# Shaping a nanobody against a Micromonospora flavin reductase

The target was a flavin reductase from Micromonospora, possibly just one domain of it. Its site combined a helical face with neighbouring loops.

Target sequence: MTDIPTIHAPCRPDWSCAACKQEWPCVVRKQQLKYLYQGNPVELGNQLRALMEQAGADLPALTEEQLADRFIGWSERPIATPDHS

Starting nanobody: QVQLQESGGGLVQAGGSLRLSCAASGRTSGIILMGWYRQAPGKERELVATIFINGLKVYADSVRGRFTIARDNAKNTVYLQMNSLNPEDTAVYYCNALEPDYILRELYDYWGQGTQVTVSS

Here is the predicted structure of the unmutated complex.
């Protein structure tokens, strides 16, 4: 077994969660990231944008708006991210 | 640094119930969640349920409504109440705990040795 499912990492190229098989980021991973980046929402936003760019290459059927909603829209107070709160 | 000990597994008939326990010892103050994963022969280890220190609970779809996770903070122990068991729940159940490293932005995991749950038809 080459994957460690407890961190709920994304599986490429489909971007499913390795641990729970839901769409990544899953509920568990979102909460893990909130703990890891507590007090630094700008750094979290930068990391999520980097992941969104990778996912865009793997998931060409998603629009830029769909990618932003999926990868960024769930984070509280995203700078310049529309509508998710 | 953290040791996890599972108990409560065993053999039960379909429709029955079991309660698993996992006690954490050692340097437990940094743990942000504890939970249960399971692995059946020939299958990947999968999430069953997890509980965060803020009380948030997350369940796999396959167990929602049948299993309940709870935490006793005074004892650093989590419980998994498993009701309405069926043969597809047969697996080794592993306790898991996560501790963040806020400098490296990484999560460290701890695992128990596992407890066998067997559900006979």
């Amino acid at each position: 077994m080459t994957d460690i499912p407890t961190i709920h990492a994304p599986c490429r190229p489909d971007w499913s969660c390795a641990a729970c098989k839901q769409e990544w980021p899953c509920v568990v991973r979102k909460q893990q990231l909130k703990y890891l980046y507590q007090g630094n929402p700008v750094e979290l936003g930068n990391q999520l944008r980097a992941l969104m760019e990778q996912a865009g290459a793997d998931l060409p059927a998603l629009t830029e708006e769909q990618l932003a909603d999926r990868f960024i829209g769930w984070s509280e107070r995203p700078i310049a991210t529309p509508d998710h709160s | 640094q953290v040791q996890l000990q599972e108990s409560g597994g065993g053999l039960v008939q379909a429709g029955g119930s079991l309660r698993l326990s996992c006690a954490a010892s050692g340097r437990t103050s940094g743990i942000i969640l504890m939970g249960w994963y399971r692995q059946a022969p020939g299958k990947e280890r999968e999430l069953v349920a997890t509980i965060f220190i803020n009380g948030l609970k997350v369940y796999a779809d396959s167990v929602r409504g049948r299993f309940t996770i709870a935490r006793d903070n005074a004892k650093n122990t989590v419980y998994l109440q498993m009701n309405s068991l069926n043969p597809e729940d047969t697996a080794v159940y592993y306790c898991n705990a996560l501790e963040p490293d806020y400098i490296l932005r990484e999560l460290y995991d701890y695992w128990g040795q596992g407890t066998q749950v067997t559900v006979s038809s």

Numbering runs sequentially along each chain, without an antibody scheme. All structures and binding effects were computed, with nothing measured.

Initially, the binder's CDR1 and CDR2 lay against target Val28, Gln31 and Tyr35, while CDR3 reached target Gln32, Leu36 and Tyr37. The framework met target loop residues Thr6, His8, Ala19 and Lys21. Each step mutated the baseline, the best binder so far.

## Step 1. CDR2 and CDR3

Thr50→Asn/Phe52→Tyr/Val58→Ile/Arg105→Tyr was predicted to be damaging. Binder positions 50, 52 and 58 had all packed on target Val28, while Arg105 had formed a salt bridge with target Glu43, which tyrosine cannot make. The variant had no reliable pose, leaving its contacts unknown.

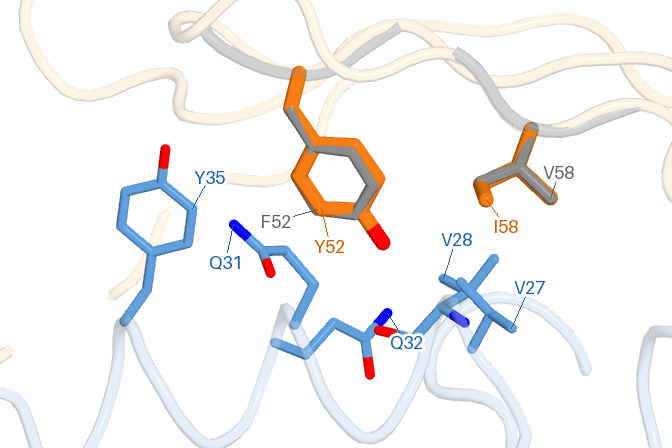
Phe52→Tyr/Val58→Ile overlaid on the baseline pose near target Val28 and Tyr35, with old side chains gray, new ones orange and target residues blue. Each close-up shows one of several predicted models, with close polar atoms joined by dashes; a bond that most other predictions lack is treated as absent in the text.

## Step 2. Framework edge of CDR3 and other loop positions

Ile32→Glu/Leu56→Phe/Asn96→Gly/Leu107→Tyr also came out as damaging in the prediction. Binder Ile32 had rested on target Tyr35, and Leu107 on target Ile7, Gln32 and Leu36. More polar replacements may have suited these largely nonpolar surfaces poorly, but no placement was trustworthy.

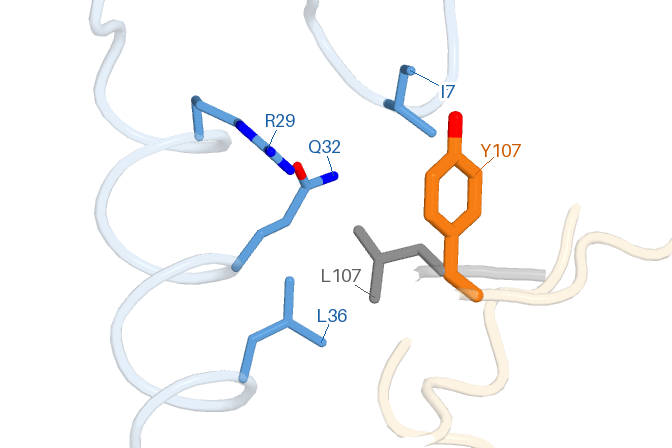
Leu107→Tyr overlaid on the baseline pose near target Ile7, Gln32 and Leu36.

## Step 3. All three loops

For Ile32→Phe/Leu56→His/Tyr102→Gly/Leu107→Ile, the predicted effect was damaging. Glycine removed the binder ring that had covered target Leu36, a plausible cost, although the uncertain pose allowed no firm explanation.

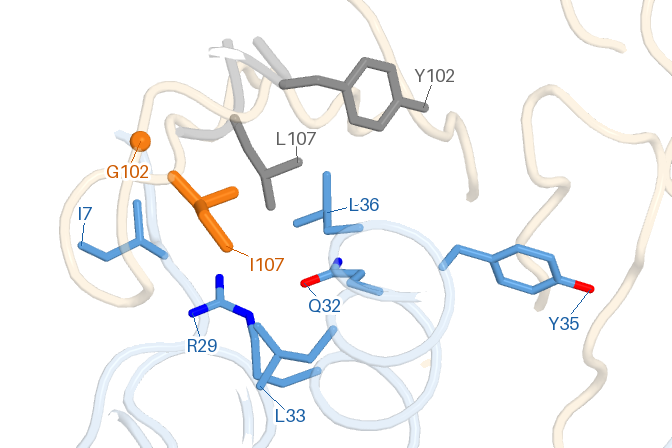
Leu107→Ile/Tyr102→Gly near target Gln32, Tyr35 and Leu36.

## Step 4. Moving charges

Phe52→Glu/Leu56→Phe/Asp101→Ala/Glu106→Leu was predicted to be damaging. Binder Phe52 had spanned target Val28, Gln31 and Tyr35, whereas positions 101 and 106 only grazed target Leu36. No convincing complex emerged, perhaps because burying a carboxylate in place of that ring is costly.

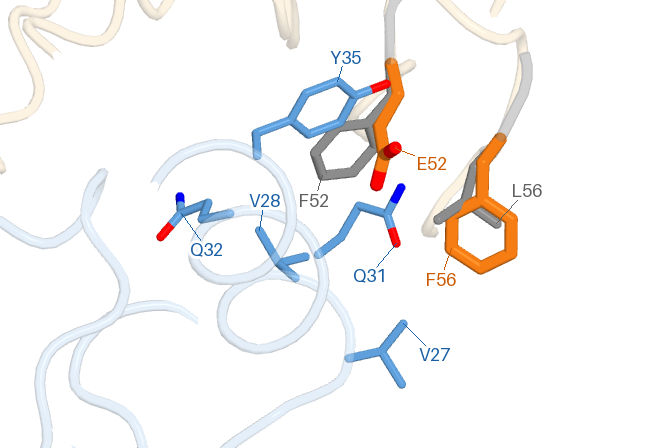
Phe52→Glu/Leu56→Phe overlaid on the baseline pose near target Val28, Gln31 and Tyr35.

## Step 5. Nonpolar replacements

Modelling marked Leu33→Ile/Val58→Ile/Asn96→Ala/Leu98→Phe as damaging. Binder Val58 had packed on target Val28 and Asn96 on target Thr6, with the two leucines at the margins. The variant could not be placed reliably, and the old contacts suggested no clear cause.

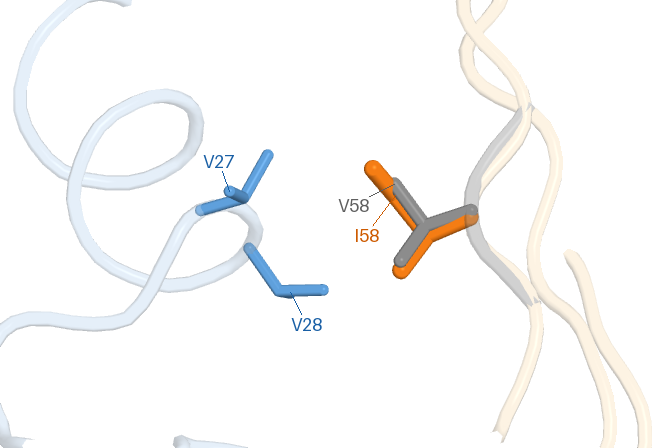
Val58→Ile overlaid on the baseline pose beside target Val27 and Val28.

## Step 6. Three leucines

Leu33→Ile/Leu56→Val/Leu107→Pro was predicted to be damaging. Valine shortened the binder side chain facing target Gln31, and proline constrained the backbone beside target Gln32 and Leu36. Either might have contributed, but the pose was unresolved.

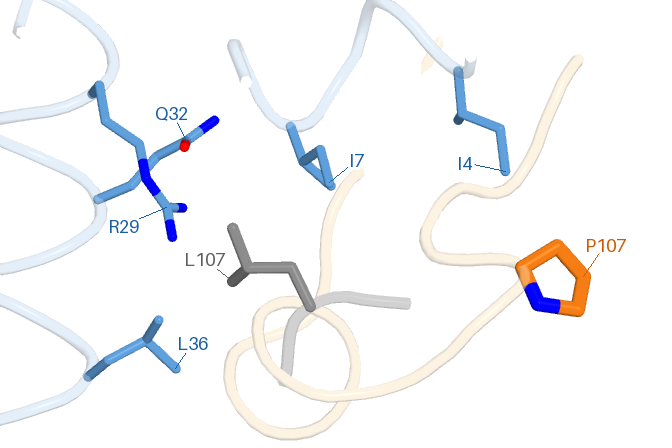
Leu107→Pro overlaid on the baseline pose near target Ile7, Gln32 and Leu36.

## Step 7. Size and backbone shape

Thr50→Arg/Asn54→Gln/Leu98→Pro/Tyr102→Ser gave a damaging prediction, again without a dependable pose. A long, charged arginine may have fitted badly where binder Thr50 met target Val28, and serine offered little to cover target Leu36. The baseline remained the starting nanobody.

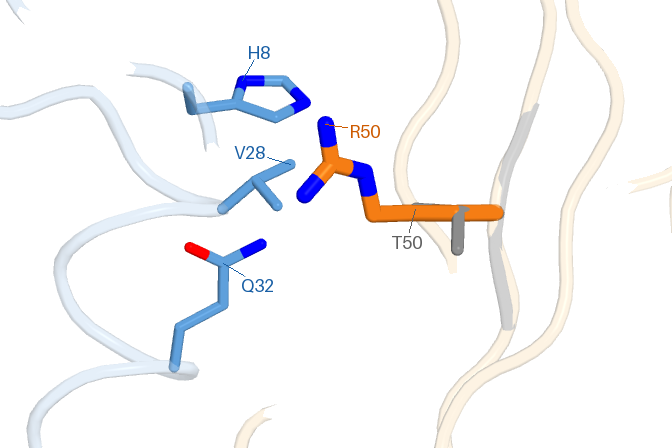
Thr50→Arg overlaid on the baseline pose near target His8, Val28 and Gln32.

## Step 8. Position 107

Leu107→Phe was predicted to be advantageous and became the baseline. The ring kept leucine's contacts with target Gln32 and Leu36 but lost target Ile7. Meanwhile, binder Tyr102 gained packing and a hydrogen bond with target Gln38, suggesting that the larger side chain helped by repositioning CDR3.

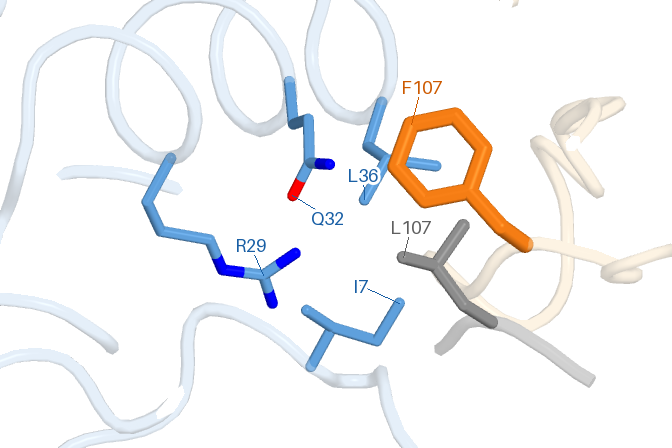
Leu107→Phe among target Ile7, Arg29, Gln32 and Leu36.

## Step 9. The end of CDR3

Arg105→Tyr/Phe107→Leu/Asp109→Phe was predicted to be highly damaging. It undid the previous gain and removed the binder arginine that had bonded to target Glu43 and the backbone of target Leu36. With no credible pose, the individual costs stayed unclear.

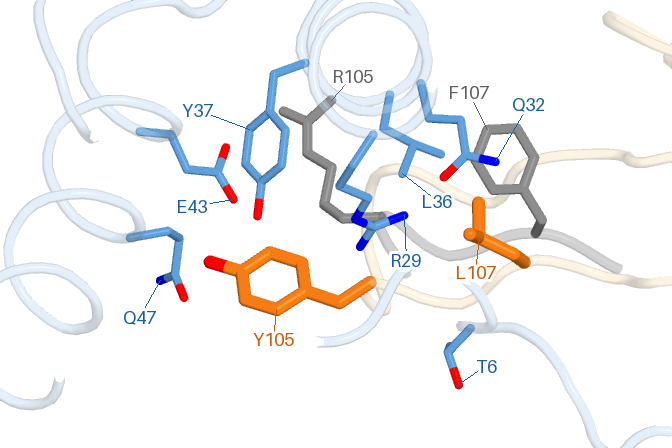
Arg105→Tyr/Phe107→Leu overlaid on the baseline pose near target Leu36, Tyr37 and Glu43.

## Step 10. CDR1 and CDR3

Leu33→Ser/Arg105→His/Asp109→Asn was predicted to be highly advantageous, and all three mutations were carried forward. Binder His105 still packed on target Tyr37 but lost arginine's salt bridge and hydrogen bond, so these were evidently dispensable. Ser33 made no lasting contact.

Binder Asp109 had only brushed target Pro5, whereas neutral Asn109 packed on target Ile7, perhaps a better match for that nonpolar residue. Elsewhere, binder Tyr37, Thr50 and Val58 gained packing on target His8, Val28 and Val27 respectively, while Tyr102 lost its packing on target Gln38. No mutation could be credited alone.

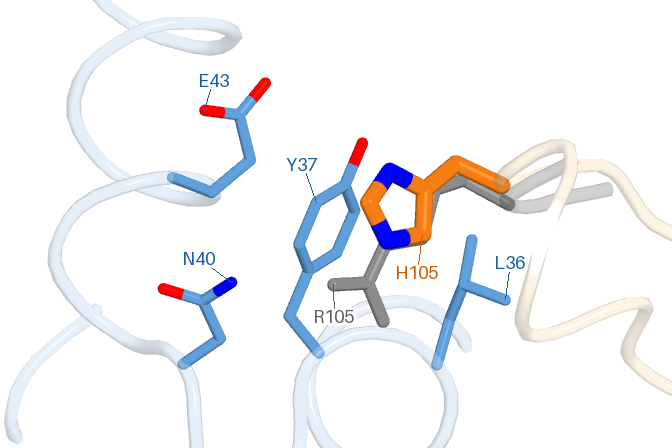
Arg105→His near target Leu36, Tyr37 and Glu43.

## Step 11. Exchanging rings

The prediction for Phe52→Val/His105→Tyr/Phe107→Thr/Asn109→Trp was severely damaging. In this baseline, binder Phe107 covered target Arg29, Gln32, Leu33 and Leu36, and Phe52 covered target Gln31, Gln32 and Tyr35. Shrinking both probably sacrificed packing, though the new arrangement was uncertain.

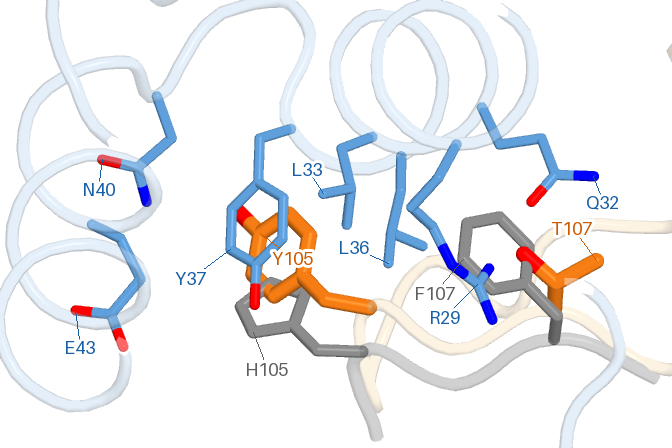
His105→Tyr/Phe107→Thr overlaid on the baseline pose near target Gln32, Leu36 and Tyr37.

## Step 12. Bulk in CDR3

Asn96→Trp/Asp101→Trp/Asn109→Val was predicted to be very damaging and yielded no reliable complex. Binder Asn109 had packed on target Ile7, while positions 96 and 101 had made only glancing contacts. Such light contact need not mean room for tryptophan.

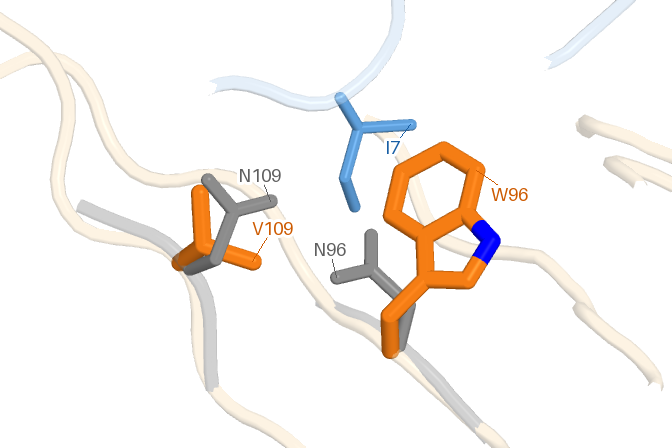
Asn109→Val/Asn96→Trp overlaid on the baseline pose beside target Ile7.

## Step 13. Within CDR2

Thr50→Ile/Ile53→Ser/Gly55→Ala was strongly damaging in the model. Binder Ile50 still packed on target Val28, but Ser53 traded packing on target Tyr35 for a hydrogen bond, and Ala55 lost glycine's faint touch on target Pro82.

Binder Asn54 gained a backbone hydrogen bond to target Tyr35 but lost its bond to the backbone of target Ala80. Packing on target His8 and Val27 also weakened. The new hydrogen bonds apparently did not repay these losses.

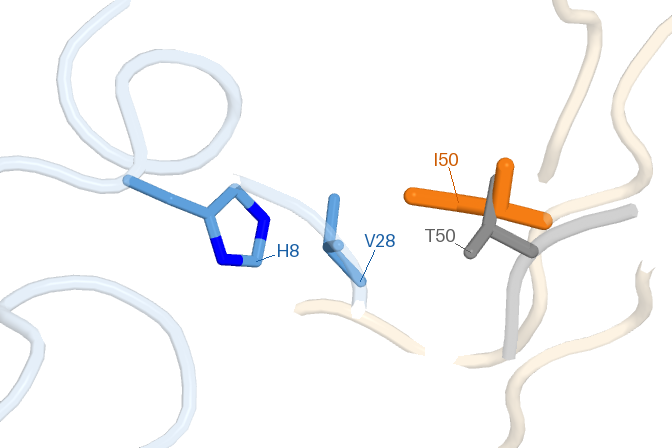
Thr50→Ile near target His8 and Val28.

## Step 14. Aromatics and their neighbours

Phe52→Met/Ile53→Leu/Gly55→Arg/Tyr102→Ser was predicted to be very damaging. It changed both CDR2 residues packed on target Tyr35 and removed the binder ring on target Leu36. Poorer coverage of the helix was a possible cause, but no firm pose supported it.

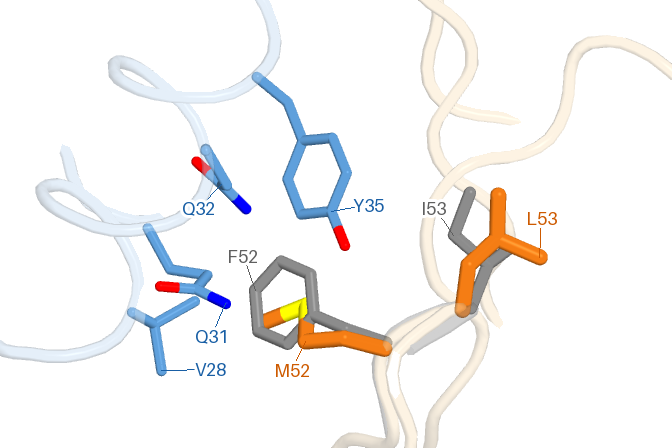
Phe52→Met/Ile53→Leu overlaid on the baseline pose near target Gln31 and Tyr35.

## Step 15. Position 102

Tyr102→Trp was predicted to be damaging. The larger ring kept target Leu36 and reached target Tyr35, as did binder Pro100, while binder Glu106 gained target Thr6. However, binder Phe52 and Ile53 lost their packing on target Tyr35, and binder Tyr37 its packing on target His8. CDR3 seemed to have taken over a surface better served by CDR2.

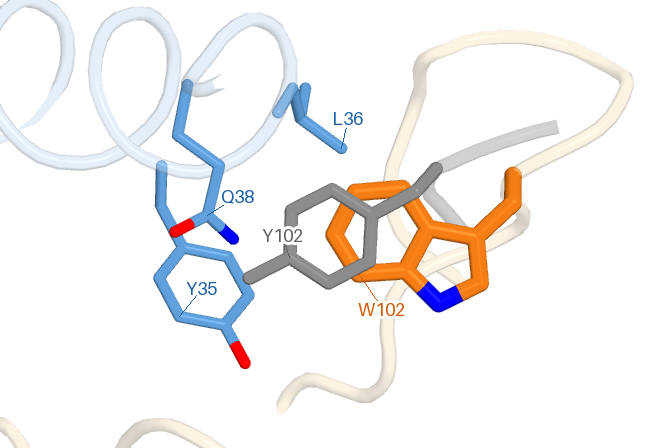
Tyr102→Trp near target Tyr35, Leu36 and Gln38.

## Step 16. Along CDR3

Leu98→Ala/Ile103→Val/His105→Met/Phe107→Leu was predicted to be advantageous and was kept. Flexible, nonpolar Met105 added target Leu36 to histidine's contact with target Tyr37. Binder Leu107 retained only target Gln32, Ala98 lost its hold on that residue, and position 103 remained without steady contact.

Binder Tyr37 lost its packing on target His8, but binder Asp101, Leu104 and Glu106 all gained target Ile4. Smaller side chains may have let CDR3 settle against the target's N-terminal segment, though no mutation was tested separately.

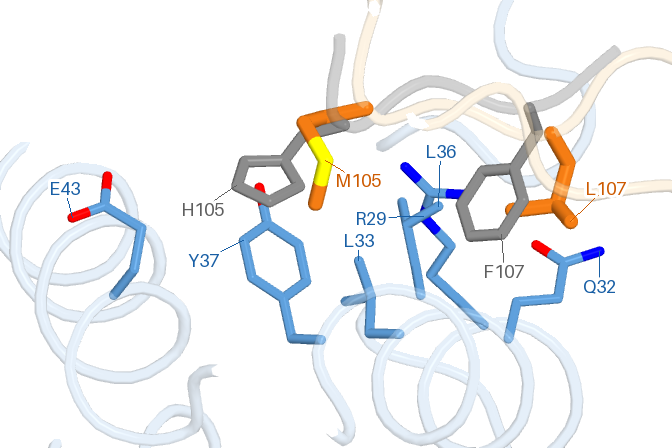
Phe107→Leu/His105→Met near target Gln32, Leu36 and Tyr37.

## What the target wants

Step 16 gave the best design, with a confidently modelled interface and far better predicted binding than the start. It carried Leu33→Ser/Leu98→Ala/Ile103→Val/Arg105→Met/Asp109→Asn.

Final nanobody: QVQLQESGGGLVQAGGSLRLSCAASGRTSGIISMGWYRQAPGKERELVATIFINGLKVYADSVRGRFTIARDNAKNTVYLQMNSLNPEDTAVYYCNAAEPDYVLMELYNYWGQGTQVTVSS

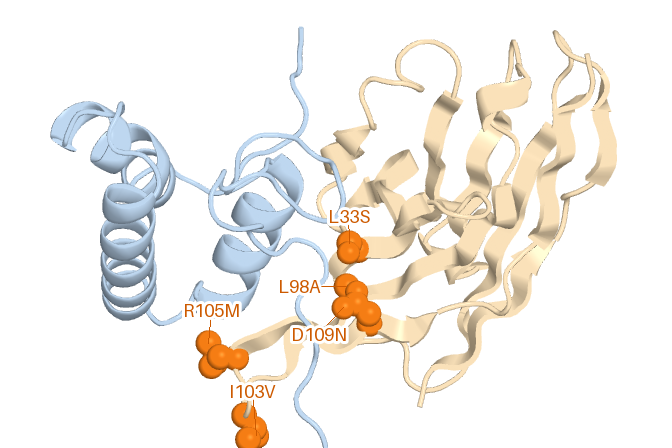
The final complex, with the target pale blue, the binder pale orange and side chains differing from the start as orange spheres.

The predictions favored largely nonpolar coverage of the target's helical face. Binder Phe52 supplied a central aromatic ring, Ile32 and Ile53 met target Tyr35, Leu56 met target Gln31, and compact Thr50 and Val58 met target Val28. In CDR3, they favored tyrosine at 102 and methionine at 105 over target Leu36, with leucine or phenylalanine at 107 against target Gln32, depending on the surrounding residues.

The target's loops supplied further grip. Binder Asp101, Leu104, Glu106 and Tyr108 surrounded target Ile4, with Glu106 also bonding to target Thr6 and Arg29. In the framework, binder Tyr37 and Trp111 packed on target Ile7, Leu47 on target His8, and acidic Glu44 paired with target Lys21.

The clearest thing to avoid was tryptophan at 102, the only isolated mutation predicted to be damaging. Replacing Phe52, shrinking Tyr102 and placing tyrosine at 105 also fared poorly, though always alongside other mutations. Overall, the predictions favored preserving CDR2 packing while tuning the fit of CDR3.